Designing a minibinder for a Streptomyces DUF2399 protein

The binder covers the exposed edge of a beta sheet and the helices on either side of it, a surface that mixes hydrophobic patches with charged side chains. The target is a DUF2399 domain-containing protein from Streptomyces, and the binder is 94 residues long. Nothing here is measured in a lab: structures and outcomes alike come from computer prediction.

Target sequence: MDALASAGCVFAYHGDFDWPGIALANRVMQRYAAEPWRMSAVDYEYLATRAQLNGTPSIALIGPSSEAAWDKELAPTMDALGIALHEEAALDLLLEDLG

Starting binder: SRLDNWASYALRVPDAAGEPIDIDVYIRIDERDGRVTTNVLVLERRDGRLTGTFLPRHPVSRARAERIAAALARALSSGEPFDVDVVADIMANV

At the start, the binder's fourth strand forms backbone hydrogen bonds with the target's Val10, Ala12 and His14. Its second helix lies over target Phe11 and Tyr32, and its opening loop reaches target Leu95 and Leu98. Each mutant is made from the best design so far and compared with it.

1. The first mutant changes glutamate 44 to histidine and methionine 91 to isoleucine. Glu44, in the binder's third strand, grazes target Glu87, while Met91, in the second helix, rests on target Phe11. For this variant, predicted affinity falls relative to the starting design, so neither change is kept. The mutant cannot be placed reliably on the target, leaving no contacts to show which substitution is responsible.

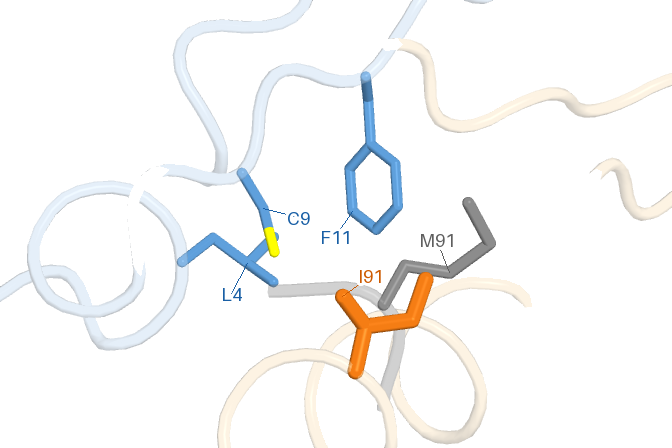
Methionine 91 to isoleucine is shown with the old side chain in gray, the new one in orange, and target Leu4, Cys9 and Phe11 in blue. The close-ups each come from a single predicted structure, whose polar contacts are dashed; the description keeps to bonds found in a majority of the models.

2. Glycine 52 to serine is paired with methionine 91 to leucine. Gly52, in the fourth strand, only brushes target Tyr13 and His14, and Met91 lies against target Phe11. Basically, the pair pushes predicted binding sharply upward, and both are carried forward. Ser52 leans on Tyr13 and hydrogen-bonds to it, with a backbone bond to target Glu87, while Leu91 stays on Phe11. Binder Leu41, Arg49 and Leu50 also engage target Leu98, His86 and Glu87, respectively. The serine may seat the strand better, though the substitutions cannot be credited separately.

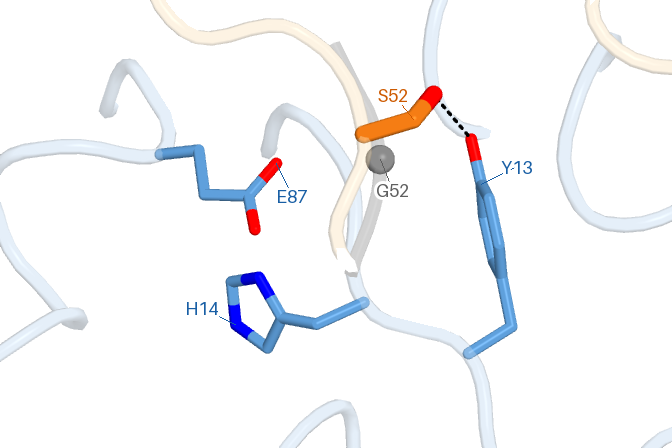
Glycine 52 to serine is shown beside target Tyr13, His14 and Glu87.

3. Alanine 88 to threonine enlarges a second-helix residue that sits against target Phe11 and Tyr32. Introducing it lowers the binder's predicted affinity, and the mutant is set aside. Thr88 touches target Leu4 instead. Although binder Val84 and Asp85 gain contact with Tyr32, Ser52 loses its hydrogen bond to target Tyr13, and binder Arg57 no longer lies against target Val10 and Phe11. In this design, the extra bulk seems to shift the binder at the strand's expense.

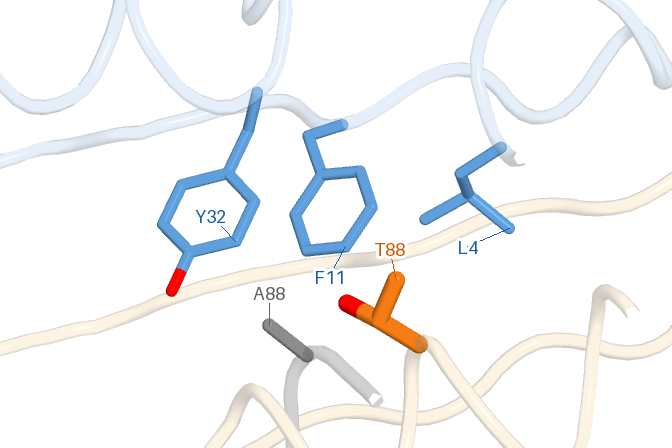
Alanine 88 to threonine is shown with target Leu4, Phe11 and Tyr32, the old binder overlaid on the new pose.

4. Proline 56 to isoleucine alters a fourth-strand residue in light contact with target Val10 and Phe11. For predicted binding, this substitution is highly beneficial, and it joins the best design so far. Ile56 fits against target Cys9 and Phe11. Binder Phe54, His58 and Val84 gain contact with target Val28, Cys9 and Phe11, respectively, though binder Leu41 and Arg57 lose some packing. Isoleucine favors strands whereas proline tends to distort them, so it probably improves the backbone while adding hydrophobic surface.

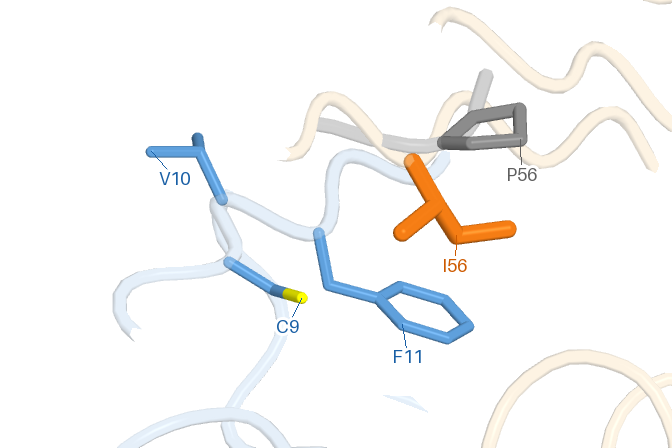
Proline 56 to isoleucine is shown with target Cys9, Val10 and Phe11.

5. Valine 86 to threonine adds a hydroxyl at a second-helix position with no lasting target contact. Modelled binding under this substitution is preserved, and valine stays. Thr86 is also clear of the target, which likely explains the indifference.

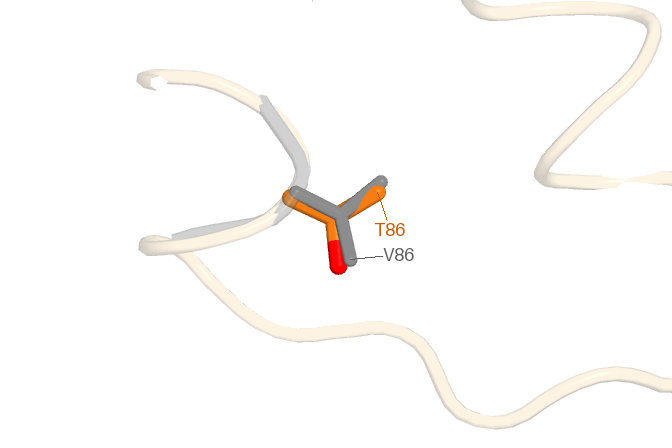
Valine 86 to threonine is shown with no target residue near enough to draw.

6. This mutant changes serine 52 to aspartate and histidine 58 to phenylalanine, both in the fourth strand. Ser52 bonds to target Tyr13 and Glu87, and His58 touches target Cys9. For this variant, predicted affinity falls steeply relative to the best design so far, and it is dropped. Both new residues retain the old contacts, so those do not explain the loss. One possibility is that aspartate's negative charge is costly to bury near Glu87.

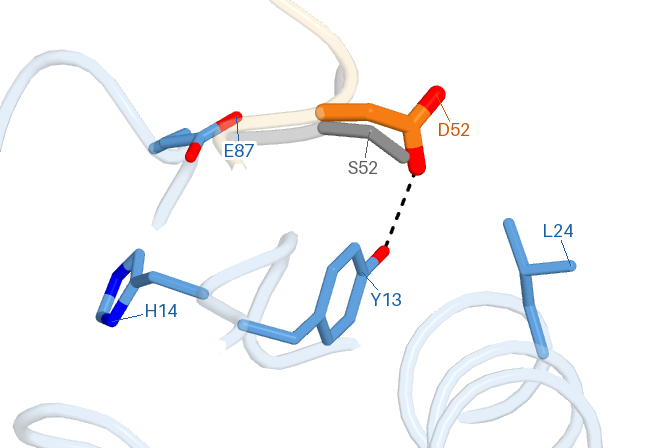
Serine 52 to aspartate is shown with target Tyr13, His14, Leu24 and Glu87.

7. Leucine 3 to isoleucine comes with arginine 49 to tyrosine. Leu3, in the opening loop, touches target Leu95. Arg49, in the fourth strand, forms a salt bridge with target Asp16 and a hydrogen bond with target His86. Basically, the pair leaves predicted binding where it is, and neither is kept. Ile3 only skims target Leu95 and Leu98, and Tyr49 just reaches target Glu88. The lost interactions may be worth little, or may be offset as binder Pro59 and Ala92 meet target Gly8 and Leu4.

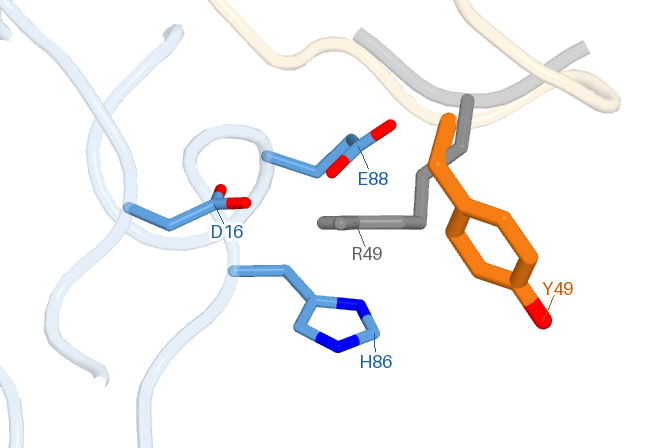
Arginine 49 to tyrosine is shown with target Asp16, His86 and Glu88.

8. Phenylalanine 54 to glutamate replaces a fourth-strand ring nestled among target Phe11, Tyr13 and Val28. Introducing it greatly lowers predicted affinity, so phenylalanine stays. Glu54 still meets Phe11 and Tyr13 but misses Val28, and binder Ser52 loses its hydrogen bonds to target Tyr13 and Glu87. A charge in this hydrophobic patch probably pays heavily for shedding water and unsettles the neighboring stretch of strand.

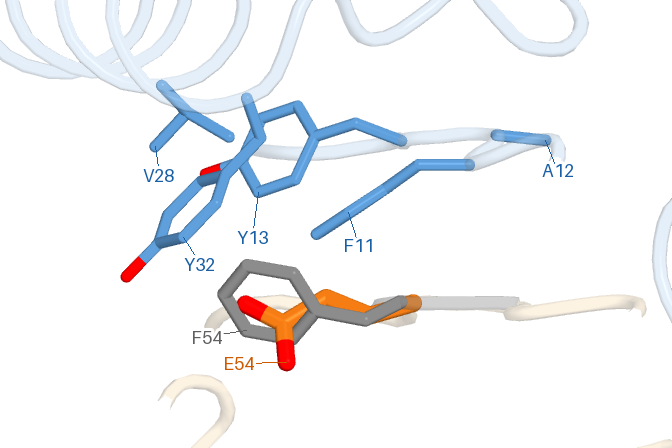
Phenylalanine 54 to glutamate is shown with target Phe11, Ala12, Tyr13, Val28 and Tyr32.

9. Histidine 58 to leucine is combined with valine 84 to isoleucine. His58 contacts target Cys9, and Val84, in the second helix, contacts target Phe11 and Tyr32. For predicted binding, the combination is neutral, and it is not adopted. Leu58 adds target Leu4, while Ile84 keeps valine's partners. Both sites appear to accept these hydrophobic replacements without much profit.

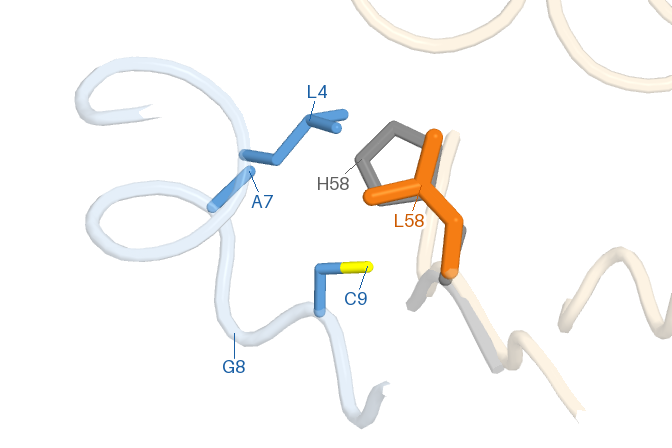
Histidine 58 to leucine is shown with target Leu4, Ala7, Gly8 and Cys9.

10. Threonine 38 to valine accompanies alanine 88 to threonine. Thr38, in the third strand, has no consistent target contact, and Ala88 now rests on target Leu4. Predicted binding under these substitutions is improved, and both are carried forward. Val38 remains off the interface, while Thr88 nestles among target Met1, Leu4, Phe11 and Tyr32. Binder His58 and Ala92 also reach Leu4. Threonine alone is unfavorable in mutant 3, so either Ile56 has since changed how the helix sits or Val38 contributes, perhaps by stabilizing its strand.

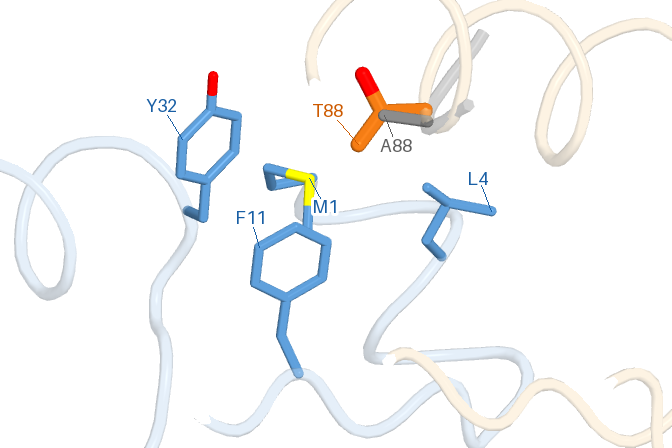
Alanine 88 to threonine is shown with target Met1, Leu4, Phe11 and Tyr32.

11. This mutant changes arginine 2 to proline and threonine 88 to valine. Arg2, in the opening loop, lies along target Leu95 and Glu96, and Thr88 touches target Met1, Leu4, Phe11 and Tyr32. For this variant, predicted affinity stays level, and the best design so far is unchanged. Pro2 keeps only Leu95, and Val88 keeps all but Leu4. Valine resembles threonine in shape, suggesting that the hydroxyl is dispensable.

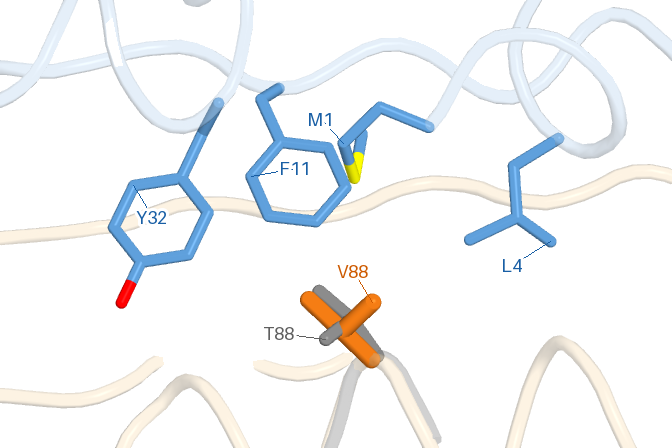
Threonine 88 to valine is shown with target Met1, Leu4, Phe11 and Tyr32.

12. Leucine 41 to aspartate is paired with threonine 51 to isoleucine. Leu41, in the third strand, leans on target Trp37, while Thr51, in the fourth, lightly brushes target Tyr13, Gly15, Asp16 and Glu87. Basically, the pair pushes predicted binding far downward, and it is discarded. No trustworthy bound arrangement emerges. Placing a charge against Trp37 is a plausible cause, but Ile51 could also be responsible.

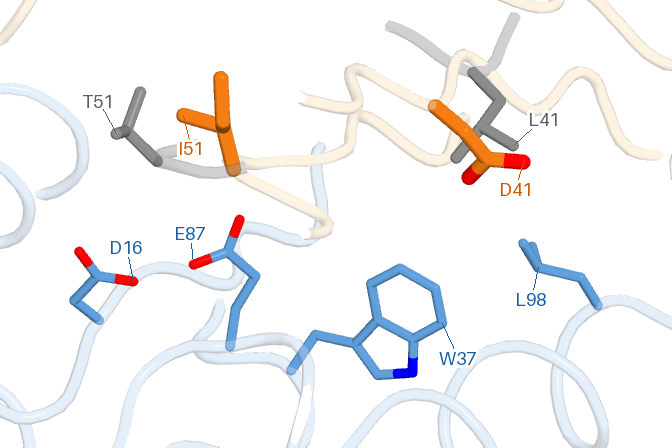
Threonine 51 to isoleucine and leucine 41 to aspartate are shown with target Asp16, Trp37, Glu87 and Leu98.

13. Arginine 2 to proline is now combined with histidine 58 to phenylalanine. Arg2 touches target Leu95 and Glu96, and His58 sits against target Leu4, Ala7 and Cys9. Introducing both maintains predicted affinity, and neither is retained. Pro2 again gives up Glu96, while Phe58 keeps histidine's partners. This tolerance for phenylalanine points to Asp52 as the likelier problem in mutant 6, although the surrounding design has changed.

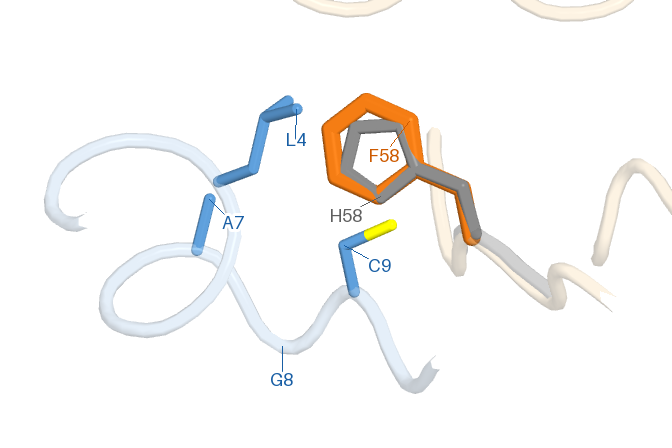
Histidine 58 to phenylalanine is shown with target Leu4, Ala7, Gly8 and Cys9.

14. Aspartate 85 to tryptophan replaces a second-helix residue that forms a salt bridge with target Arg31 and a hydrogen bond with target Tyr32. For predicted binding, the substitution is detrimental, so aspartate stays. Trp85 touches target Met1, Arg31 and Tyr32 and still bonds to the tyrosine, but the salt bridge is gone and binder Thr88 loses contact with Tyr32. The larger surface apparently cannot make up for those losses.

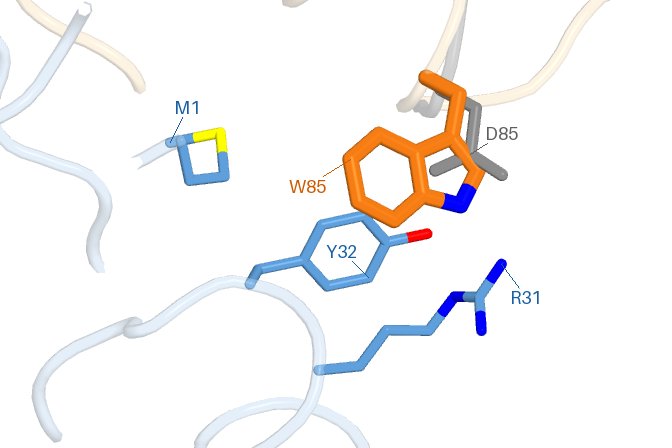
Aspartate 85 to tryptophan is shown with target Met1, Arg31 and Tyr32.

15. Leucine 41 to phenylalanine enlarges the third-strand side chain resting on target Trp37. Computed binding under this substitution is preserved, and leucine remains. Phe41 extends from Trp37 to target Leu95 and Leu98, but binder Thr53 loses its own contact with Trp37. The gain and loss may roughly cancel.

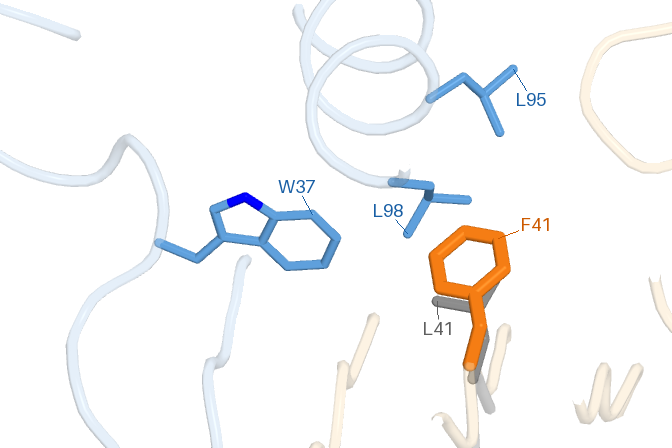
Leucine 41 to phenylalanine is shown with target Trp37, Leu95 and Leu98.

16. Leucine 3 to phenylalanine comes with leucine 50 to arginine. Leu3 touches target Leu95. Leu50, in the fourth strand, lies across target Glu87, Glu88 and Leu91, with a backbone hydrogen bond to Glu88. For this variant, predicted affinity falls, and it is dropped. Phe3 adds target Leu98 as binder Trp6 loses it. Arg50 forms a salt bridge with Glu87 but leaves leucine's other partners, and binder Ser52 loses its backbone bond to Glu87. The charge pair seems a poor trade for leucine's fit, though Phe3 may share the blame.

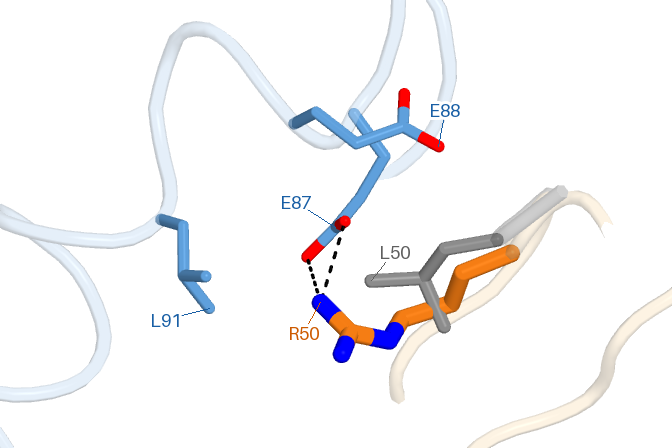
Leucine 50 to arginine is shown with target Glu87, Glu88 and Leu91.

17. This mutant changes arginine 49 to lysine and serine 52 to glutamine. Arg49 engages target Asp16 and His86, and Ser52 bonds to target Tyr13 and Glu87. Basically, the pair moves predicted binding neither way, and it is not kept. Lys49 rests on His86 without arginine's salt bridge or hydrogen bond. Gln52 preserves serine's interactions and reaches target Leu24, suggesting room for a longer, uncharged polar residue.

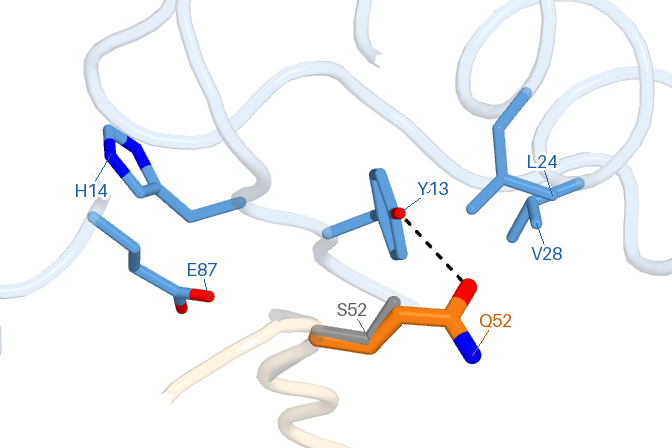
Serine 52 to glutamine is shown with target Tyr13, His14, Leu24, Val28 and Glu87.

The best design overall is mutant 10, which has a confidently modelled interface and is predicted to bind far better than the start. It carries threonine 38 to valine, glycine 52 to serine, proline 56 to isoleucine, alanine 88 to threonine and methionine 91 to leucine.

Final binder: SRLDNWASYALRVPDAAGEPIDIDVYIRIDERDGRVTVNVLVLERRDGRLTSTFLIRHPVSRARAERIAAALARALSSGEPFDVDVVTDILANV

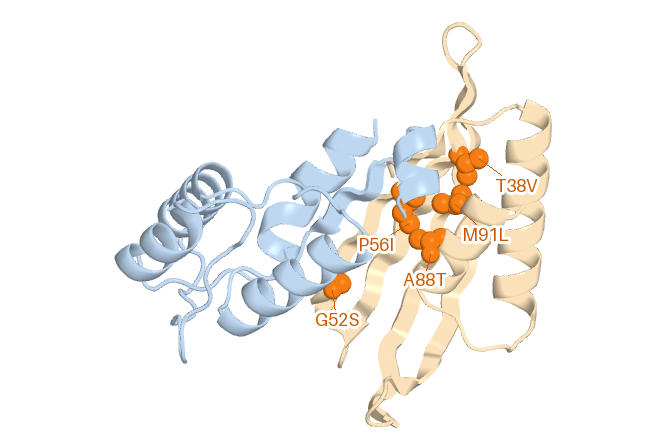
The whole final complex is shown with the target in pale blue, the binder in pale orange, and side chains that differ from the start as orange spheres.

Against this target, the predictions favor a regular binder strand whose residues 53, 55 and 57 pair with the backbone of target His14, Ala12 and Val10. The clearest side-chain preferences are hydrophobic: Phe54 against target Tyr13 and Val28, and Ile56 against target Phe11. Paired substitutions also suggest an uncharged polar residue at binder position 52 and leucine at 50, while position 41 accepts leucine or phenylalanine beside target Trp37.

On the binder's second helix, the predictions favor Asp85 opposite target Arg31, and modestly sized, largely nonpolar residues at 84, 88 and 91 over target Leu4, Phe11 and Tyr32, with the choice at 88 depending on context. Binder positions 2, 49 and 58 look more forgiving. The predictions argue against negative charge at 54 and probably at 41 and 52, proline at 56, and trading the salt bridge at 85 for bulk.